# Editing a nanobody against a DUF1653 domain-containing protein

The target is a DUF1653 domain-containing protein from the Microgenomates group.

Target sequence: MAHISREELLERLQAATAVVTVGKYYKHTKSGGRYKVLGLGIDEKAEKVQVQYQEIDHDPPITWHRHFDGEDGWITPTEIDGKPAPRFTFIGDSV

Starting nanobody, numbered sequentially along the chain: EVQLVESGGGLVQPGGSLRLSCAASGSIDIILYSAWYRQAPGKGRELVAGIDLLGNTDYADSVKGRFTISRDNAKNTLYLQMNSLRPEDTAVYYCAFLIFSRATRPAPDYWGQGTLVTVSS

Here is the predicted structure of the unmutated complex.
């Protein structure tokens, strides 16, 4: 298994911050679910950026994780009516 | 807004090559995903190749090994190198950009007007 260098992982984290901001709110396109991003980090075994995000409309809230990129990733497009769409959309500083 | 203009289509013999370009103009925030789609007469539009913010690529099975997507971020231009063309590749080819923007609610997807590729003897 080839390992990604620390420098490459940091570059990927930096790229993710352009789109995903800790403390901000996002909507999942297909479900309409709303989430607050709690963190960005690295999934050590997958060597991928991982987004930690928490439900805001449920009590108790579930905290989820997904990779930033790749299969079903944060930036991996979803499909609405046969057209590509962002999987998550920015909805602001508060809800 | 963003305007996408495709070019590079035309008539080519089977086994030939074409290179498509898609130039984006206007005010562009972060491009999350850019892709080529195609639509043959009487068929739905299908994904041909896409490339995301980190450079990950995706290809339809029918074009793997023959087509290569690439981009020039400095020029906001998307390319599709099409080699070993087959009659089945005949279609109108469209480029599409998905933009992330903090300034607007969900940014609209942008599409070009299309460029025709005809592969015929």
């Amino acid at each position: 298994m080839a390992h990604i260098s620390r420098e490459e992982l940091l570059e990927r984290l930096q790229a993710a911050t352009a789109v995903v901001t800790v403390g901000k709110y996002y909507k999942h396109t297909k479900s309409g679910g709303r989430y607050k991003v709690l963190g960005l980090g690295i999934d050590e075994k997958a060597e991928k950026v991982q987004v930690q995000y928490q439900e805001i409309d449920h009590d108790p809230p579930i905290t989820w994780h997904r990779h930033f990129d790749g299969e079903d990733g944060w930036i991996t497009p979803t499909e609405i009516d046969g057209k590509p769409a962002p999987r998550f959309t920015f909805i602001g500083d508060s809800v | 807004e963003v305007q996408l203009v495709e070019s590079g289509g035309g008539l080519v013999q089977p086994g030939g090559s074409l290179r498509l370009s898609c130039a984006a103009s206007g005010s562009i925030d972060i491009i999350l995903y850019s892709a080529w789609y195609r639509q043959a007469p009487g068929k739905g539009r299908e994904l041909v190749a896409g490339i995301d913010l980190l450079g990950n690529t995706d290809y339809a099975d029918s074009v793997k090994g023959r087509f290569t997507i690439s981009r020039d971020n400095a020029k906001n231009t998307l390319y599709l190198q099409m080699n070993s063309l087959r009659p089945e590749d005949t279609a109108v080819y469209y480029c599409a950009f998905l933009i992330f923007s903090r300034a607007t609610r969900p940014a609209p997807d942008y599409w070009g007007q299309g460029t025709l590729v005809t592969v015929s003897s």

All structures here were generated by a model, and all binding effects were predicted from them rather than measured.

## CDR2 and CDR1 beside the target's Phe68 and Pro77

The first trial changed the binder's leucine 53 to lysine, and the predicted complex became much weaker. In CDR2 of the parent sequence, here the starting design, Leu53 rested against the target's Phe68. With lysine, no reliable binding arrangement emerged. A flexible, charged chain was probably a poor substitute for leucine's fit against that nonpolar ring.

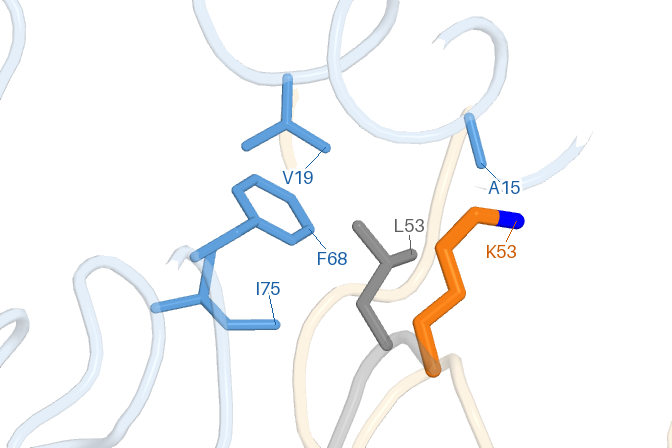
Leucine 53 to lysine near the target's Val19, Phe68 and Ile75, with the old side chain gray, the new one orange and target residues blue. Each close-up shows one of several predicted models, with close polar atoms joined by dashes; only those that persist from model to model count as bonds in the text.

In simulations, the variant with tyrosine 33 changed to lysine bound far less favorably than the parent sequence. Tyr33, in CDR1, lay against the target's Pro77, and the lysine variant could not be placed with confidence. Aromatic rings often stack well on proline, and lysine has no such flat face.

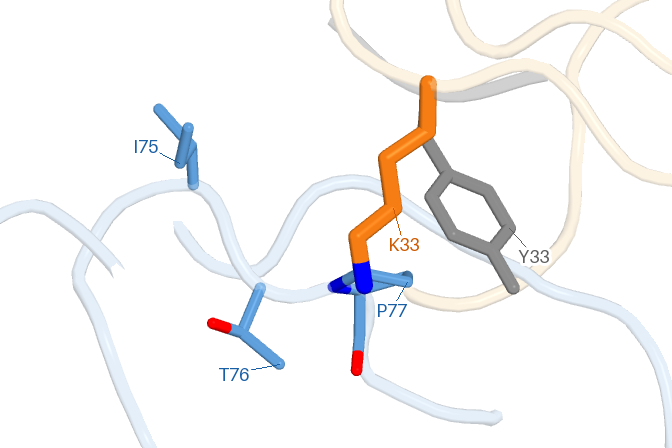
Tyrosine 33 to lysine, laid onto the earlier design's pose, beside the target's Ile75, Thr76 and Pro77.

Changing tyrosine 33 to asparagine was predicted to weaken binding sharply. The position of the binder was again uncertain. A short, polar amide presumably could not cover the target's Pro77 as the ring had.

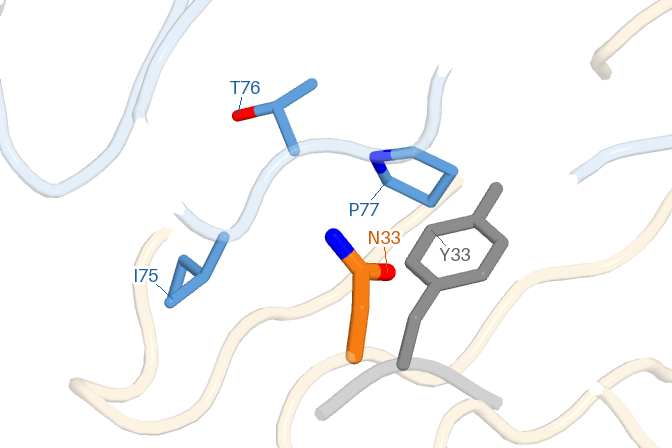
Tyrosine 33 to asparagine beside the target's Ile75, Thr76 and Pro77.

As for tyrosine 33 to isoleucine, the modelled binder ended up binding much worse. No dependable complex was found even with this nonpolar side chain, suggesting that the target's Pro77 needed more than a hydrophobic neighbor. Tyr33 stayed.

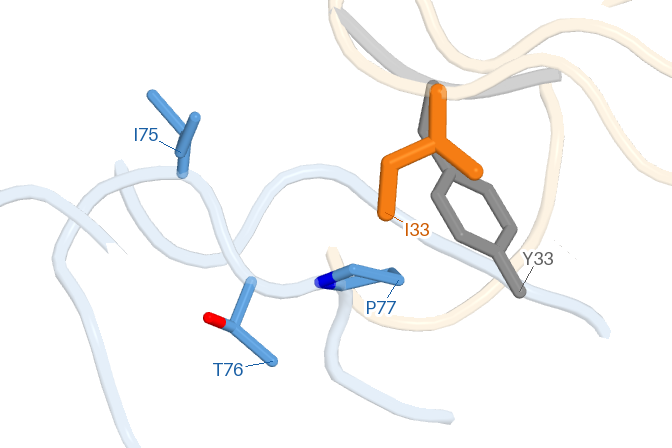
Tyrosine 33 to isoleucine, overlaid on the earlier design's pose, near the target's Ile75 and Pro77.

## CDR3 along the target's Phe90 and Pro84

Changing arginine 102 to glutamine had no appreciable effect on predicted binding. In CDR3, Arg102 had hydrogen bonded to the target's Thr21 and leaned on its Phe90. Glutamine kept only the Phe90 contact, while the binder's Leu53 gained one with the target's Val19. The charge and hydrogen bond seemed dispensable, and the edit was not kept.

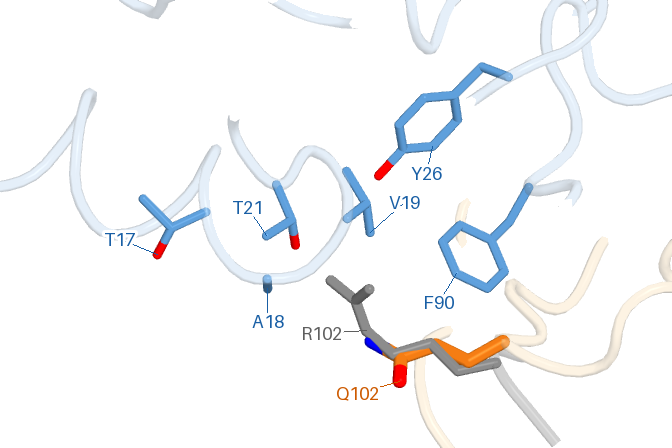
Arginine 102 to glutamine near the target's Thr21 and Phe90.

Adding the edit aspartate 109 to phenylalanine was expected to make binding tighter. Asp109, in CDR3, only grazed the target's Lys83 and Pro84, whereas phenylalanine settled against Pro77, Pro84 and Ala85. This nonpolar patch probably suited a hydrophobic side chain better than a carboxylate.

Other contacts shifted too. The binder's Leu32 reached the target's Ile75, Leu54 reached its Arg12, and Asp52 hydrogen bonded to its Gly70 backbone. The binder's Ile30 left the target's Ala18, and Leu98 left its Pro84 and Ala85. This variant became the parent sequence.

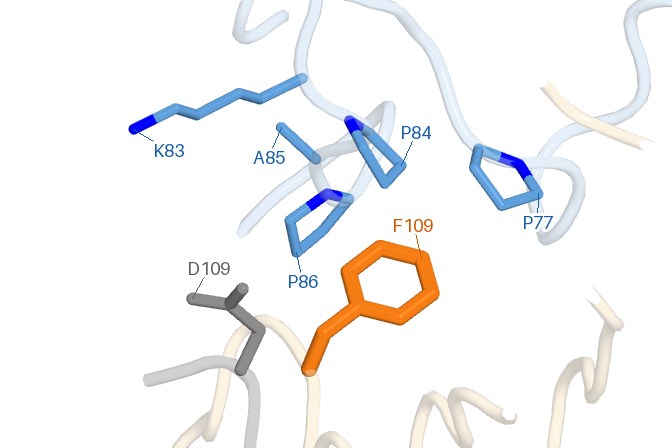
Aspartate 109 to phenylalanine among the target's Pro77, Pro84 and Ala85.

When leucine 98 was changed to arginine, the computed complex was far weaker. Leu98, in CDR3, now sat against the target's Pro86. Arginine kept that contact and added a hydrogen bond to the target's Phe88 backbone, but the binder's Ile30 lost the target's Val19. The longer side chain may have disturbed the fit, with its charge a further burden.

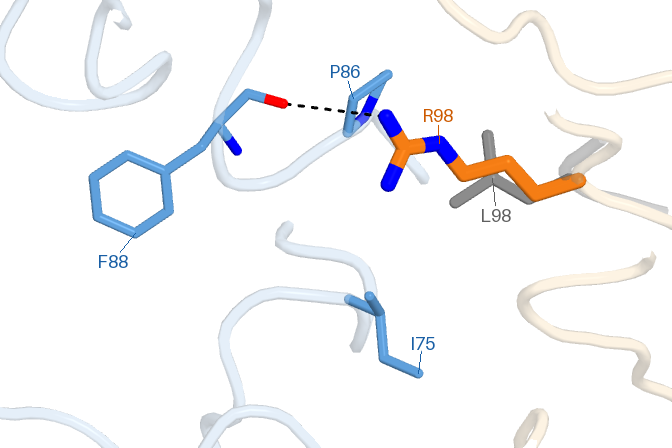
Leucine 98 to arginine beside the target's Pro86 and Phe88.

## CDR1 and CDR2 around the target's Ile75

In simulations, the leucine 32 to phenylalanine variant bound much less favorably than the parent sequence. Leu32, in CDR1, bridged the target's Val19 and Ile75. With phenylalanine, the model could not settle on a complex, perhaps because the rigid ring was too bulky for that space.

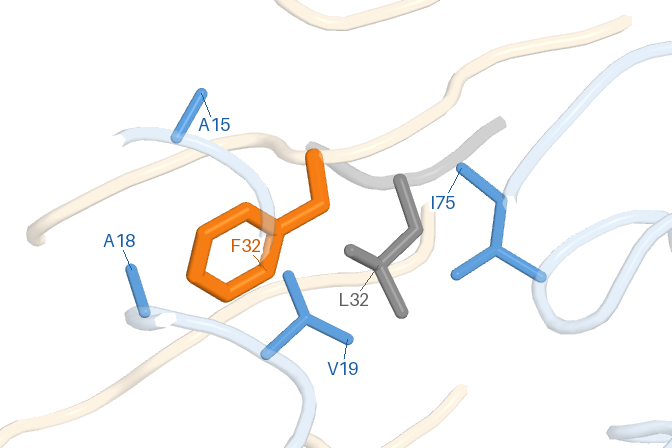
Leucine 32 to phenylalanine near the target's Val19 and Ile75.

Changing leucine 53 to isoleucine greatly weakened predicted binding. Leucine had sat firmly against the target's Phe68, but isoleucine merely brushed Phe68 and Ile75. The two side chains are equal in size and differ in where they branch. Together with the lysine trial, this suggested that leucine's particular shape mattered.

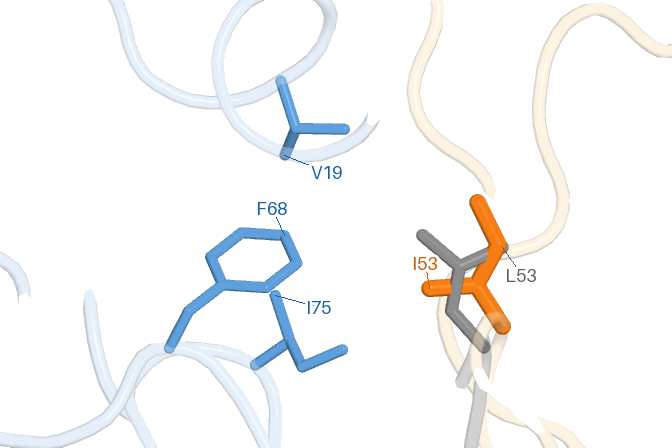
Leucine 53 to isoleucine beside the target's Phe68 and Ile75.

As for tyrosine 33 to phenylalanine, the modelled binder ended up binding about as well as before. Phenylalanine preserved the contact with the target's Pro77, implying that the ring mattered and the hydroxyl did little. The parent sequence retained tyrosine.

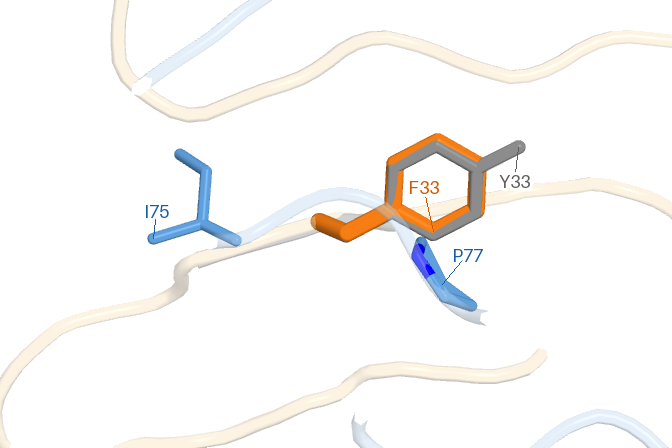
Tyrosine 33 to phenylalanine beside the target's Ile75 and Pro77.

## The target's prolines and the surrounding surface

Changing phenylalanine 109 to leucine had little effect on computed binding. Where phenylalanine covered the target's Pro77, Pro84 and Ala85, leucine met Lys83 and Pro84. Elsewhere, the binder's Leu98, Phe100 and Arg102 gained contacts with the target's Ala85, Phe90 and Thr17 backbone, respectively, while its Ile30, Asp52 and Leu54 lost theirs with the target's Val19, Gly70 backbone and Arg12. These shifts may have balanced out, and either hydrophobic side chain appeared to serve. Phe109 stayed.

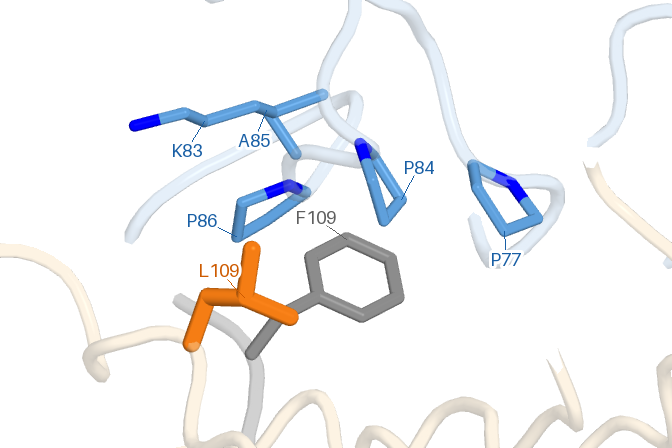
Phenylalanine 109 to leucine near the target's Pro77, Lys83, Pro84 and Ala85.

Adding the edit leucine 98 to tryptophan was expected to make binding weaker. Tryptophan extended leucine's contact with the target's Pro86 to Ile75 and Pro77, so contacts alone did not explain the decline. As with arginine, the larger side chain may have crowded the interface. The edit was dropped.

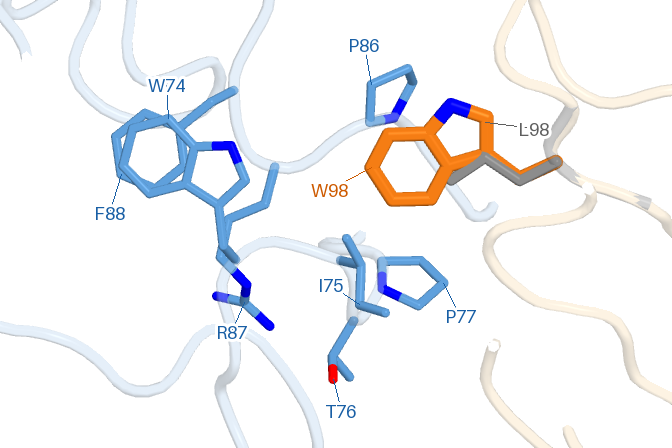
Leucine 98 to tryptophan among the target's Ile75, Pro77 and Pro86.

When arginine 102 was changed to proline, the predicted complex was about as tight as before. In this parent sequence, Arg102 hydrogen bonded to the backbone of the target's Ala18, whereas proline made no lasting contact. Like the glutamine trial, this suggested that the position contributed little. Arginine was retained.

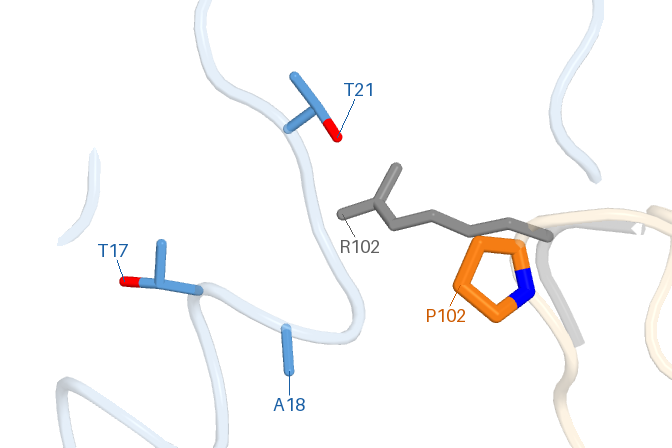
Arginine 102 to proline near the target's Thr17, Ala18 and Thr21.

In simulations, the tyrosine 33 to leucine variant bound far less favorably than the parent sequence. With the ring removed from beside the target's Pro77, no trustworthy arrangement was found. Only phenylalanine had been tolerated in place of Tyr33, pointing to a need for an aromatic face.

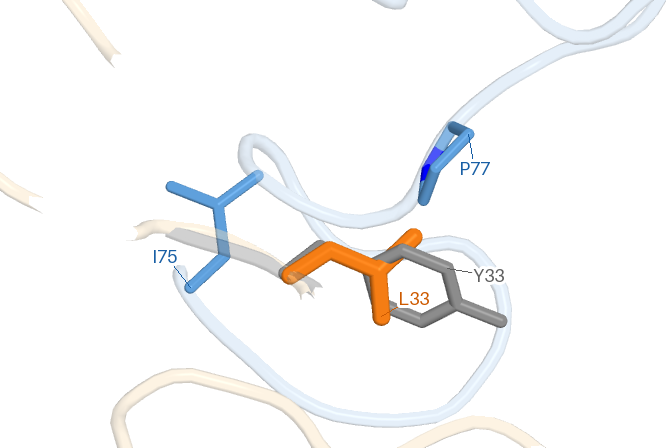
Tyrosine 33 to leucine, placed on the earlier design's pose, beside the target's Ile75 and Pro77.

## The target's Asp69 loop and the middle of CDR3

Changing aspartate 52 to glutamine left predicted binding essentially unchanged. Asp52, in CDR2, touched the target's Ile75 and hydrogen bonded to its Gly70 backbone, but lay near the like charge of its Asp69. Glutamine removed that pairing, kept the backbone bond, and traded Ile75 for contacts with Asp69, Gly70 and Thr76, including a hydrogen bond to Thr76. The contacts did not explain why this brought no gain, and Asp52 stayed.

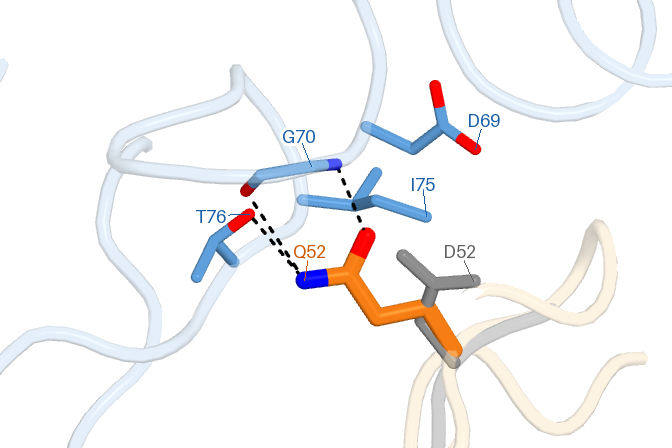
Aspartate 52 to glutamine among the target's Asp69, Gly70, Ile75 and Thr76.

As for proline 108 to glycine, the modelled binder ended up binding about as well as before. Neither residue at this CDR3 position touched the target consistently, although the binder's Ile30 regained the target's Ala18. The added backbone freedom apparently mattered little, and the edit was set aside.

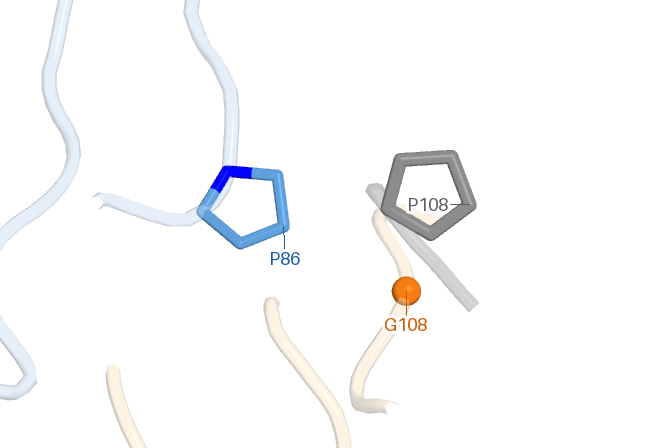
Proline 108 to glycine near the target's Pro86.

Changing asparagine 56 to serine improved predicted binding. Asn56, in CDR2, hydrogen bonded to the target's Asp69 and rested on its Gly70. Serine kept the bond without the Gly70 contact, and the binder's Asp52 came up against Asp69. The compact hydroxyl may have satisfied the carboxylate while letting the loops sit closer. The edit joined the parent sequence.

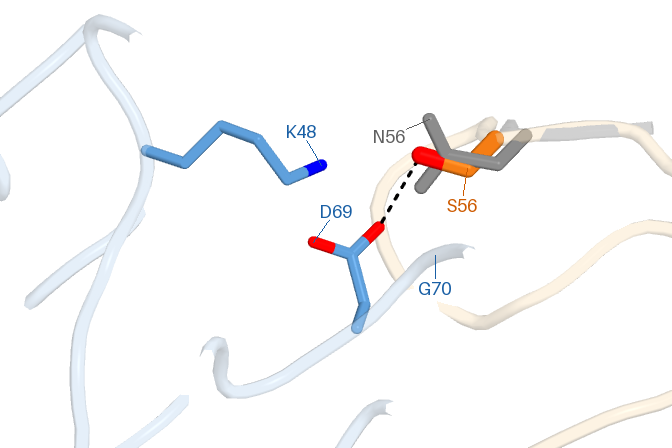
Asparagine 56 to serine near the target's Lys48, Asp69 and Gly70.

Adding the edit proline 106 to histidine was expected to make binding tighter. Pro106, in CDR3, lay against the target's Thr89, whereas histidine met its Phe90. Contact between the two aromatic rings could account for the gain, though removing proline may also have relaxed the loop. The edit was carried forward.

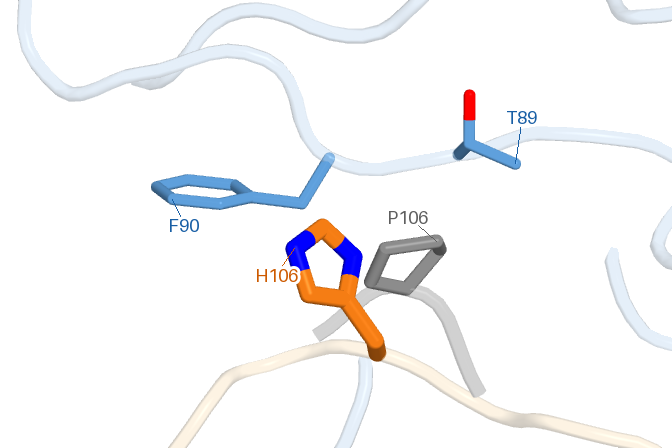
Proline 106 to histidine beside the target's Thr89 and Phe90.

## The whole interface

The best design combined aspartate 109 to phenylalanine, asparagine 56 to serine and proline 106 to histidine. It was predicted to bind far better than the starting nanobody, with a confidently modelled interface.

Final sequence: EVQLVESGGGLVQPGGSLRLSCAASGSIDIILYSAWYRQAPGKGRELVAGIDLLGSTDYADSVKGRFTISRDNAKNTLYLQMNSLRPEDTAVYYCAFLIFSRATRHAPFYWGQGTLVTVSS

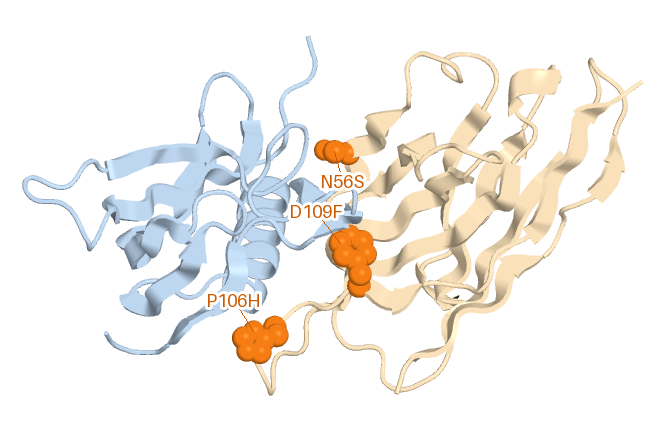
The final complex, with the target pale blue, the binder pale orange and side chains that differ from the start shown as orange spheres.

The predictions favored well-fitted coverage of the target's nonpolar surfaces. Its Pro77 called for an aromatic ring at binder position 33, and the patch running from there to Pro84 favored phenylalanine or leucine at 109 over aspartate. Leucine was preferred at binder position 32 against the target's Val19 and Ile75, at 53 against its Phe68, and at 98 against its Pro86.

Around this core, the models favored serine at binder position 56 to hydrogen bond with the target's Asp69, and histidine at 106 against its Phe90. Several unedited binder residues completed the interface: Ile30 and Phe100 met the target's Val19, Leu54 its Arg12, Phe68 and Asp69, and Tyr37 and Trp111 its Pro84, while Arg105 touched its Phe90 and formed a salt bridge with its Asp93. Binder positions 52, 102 and 108 tolerated the edits tried.

The predictions argued against removing the ring at 33, adding bulk at 32 or 98, changing the branching at 53, or putting positive charge at 33, 53 or 98. Extra contacts or hydrogen bonds did not by themselves bring better predicted binding.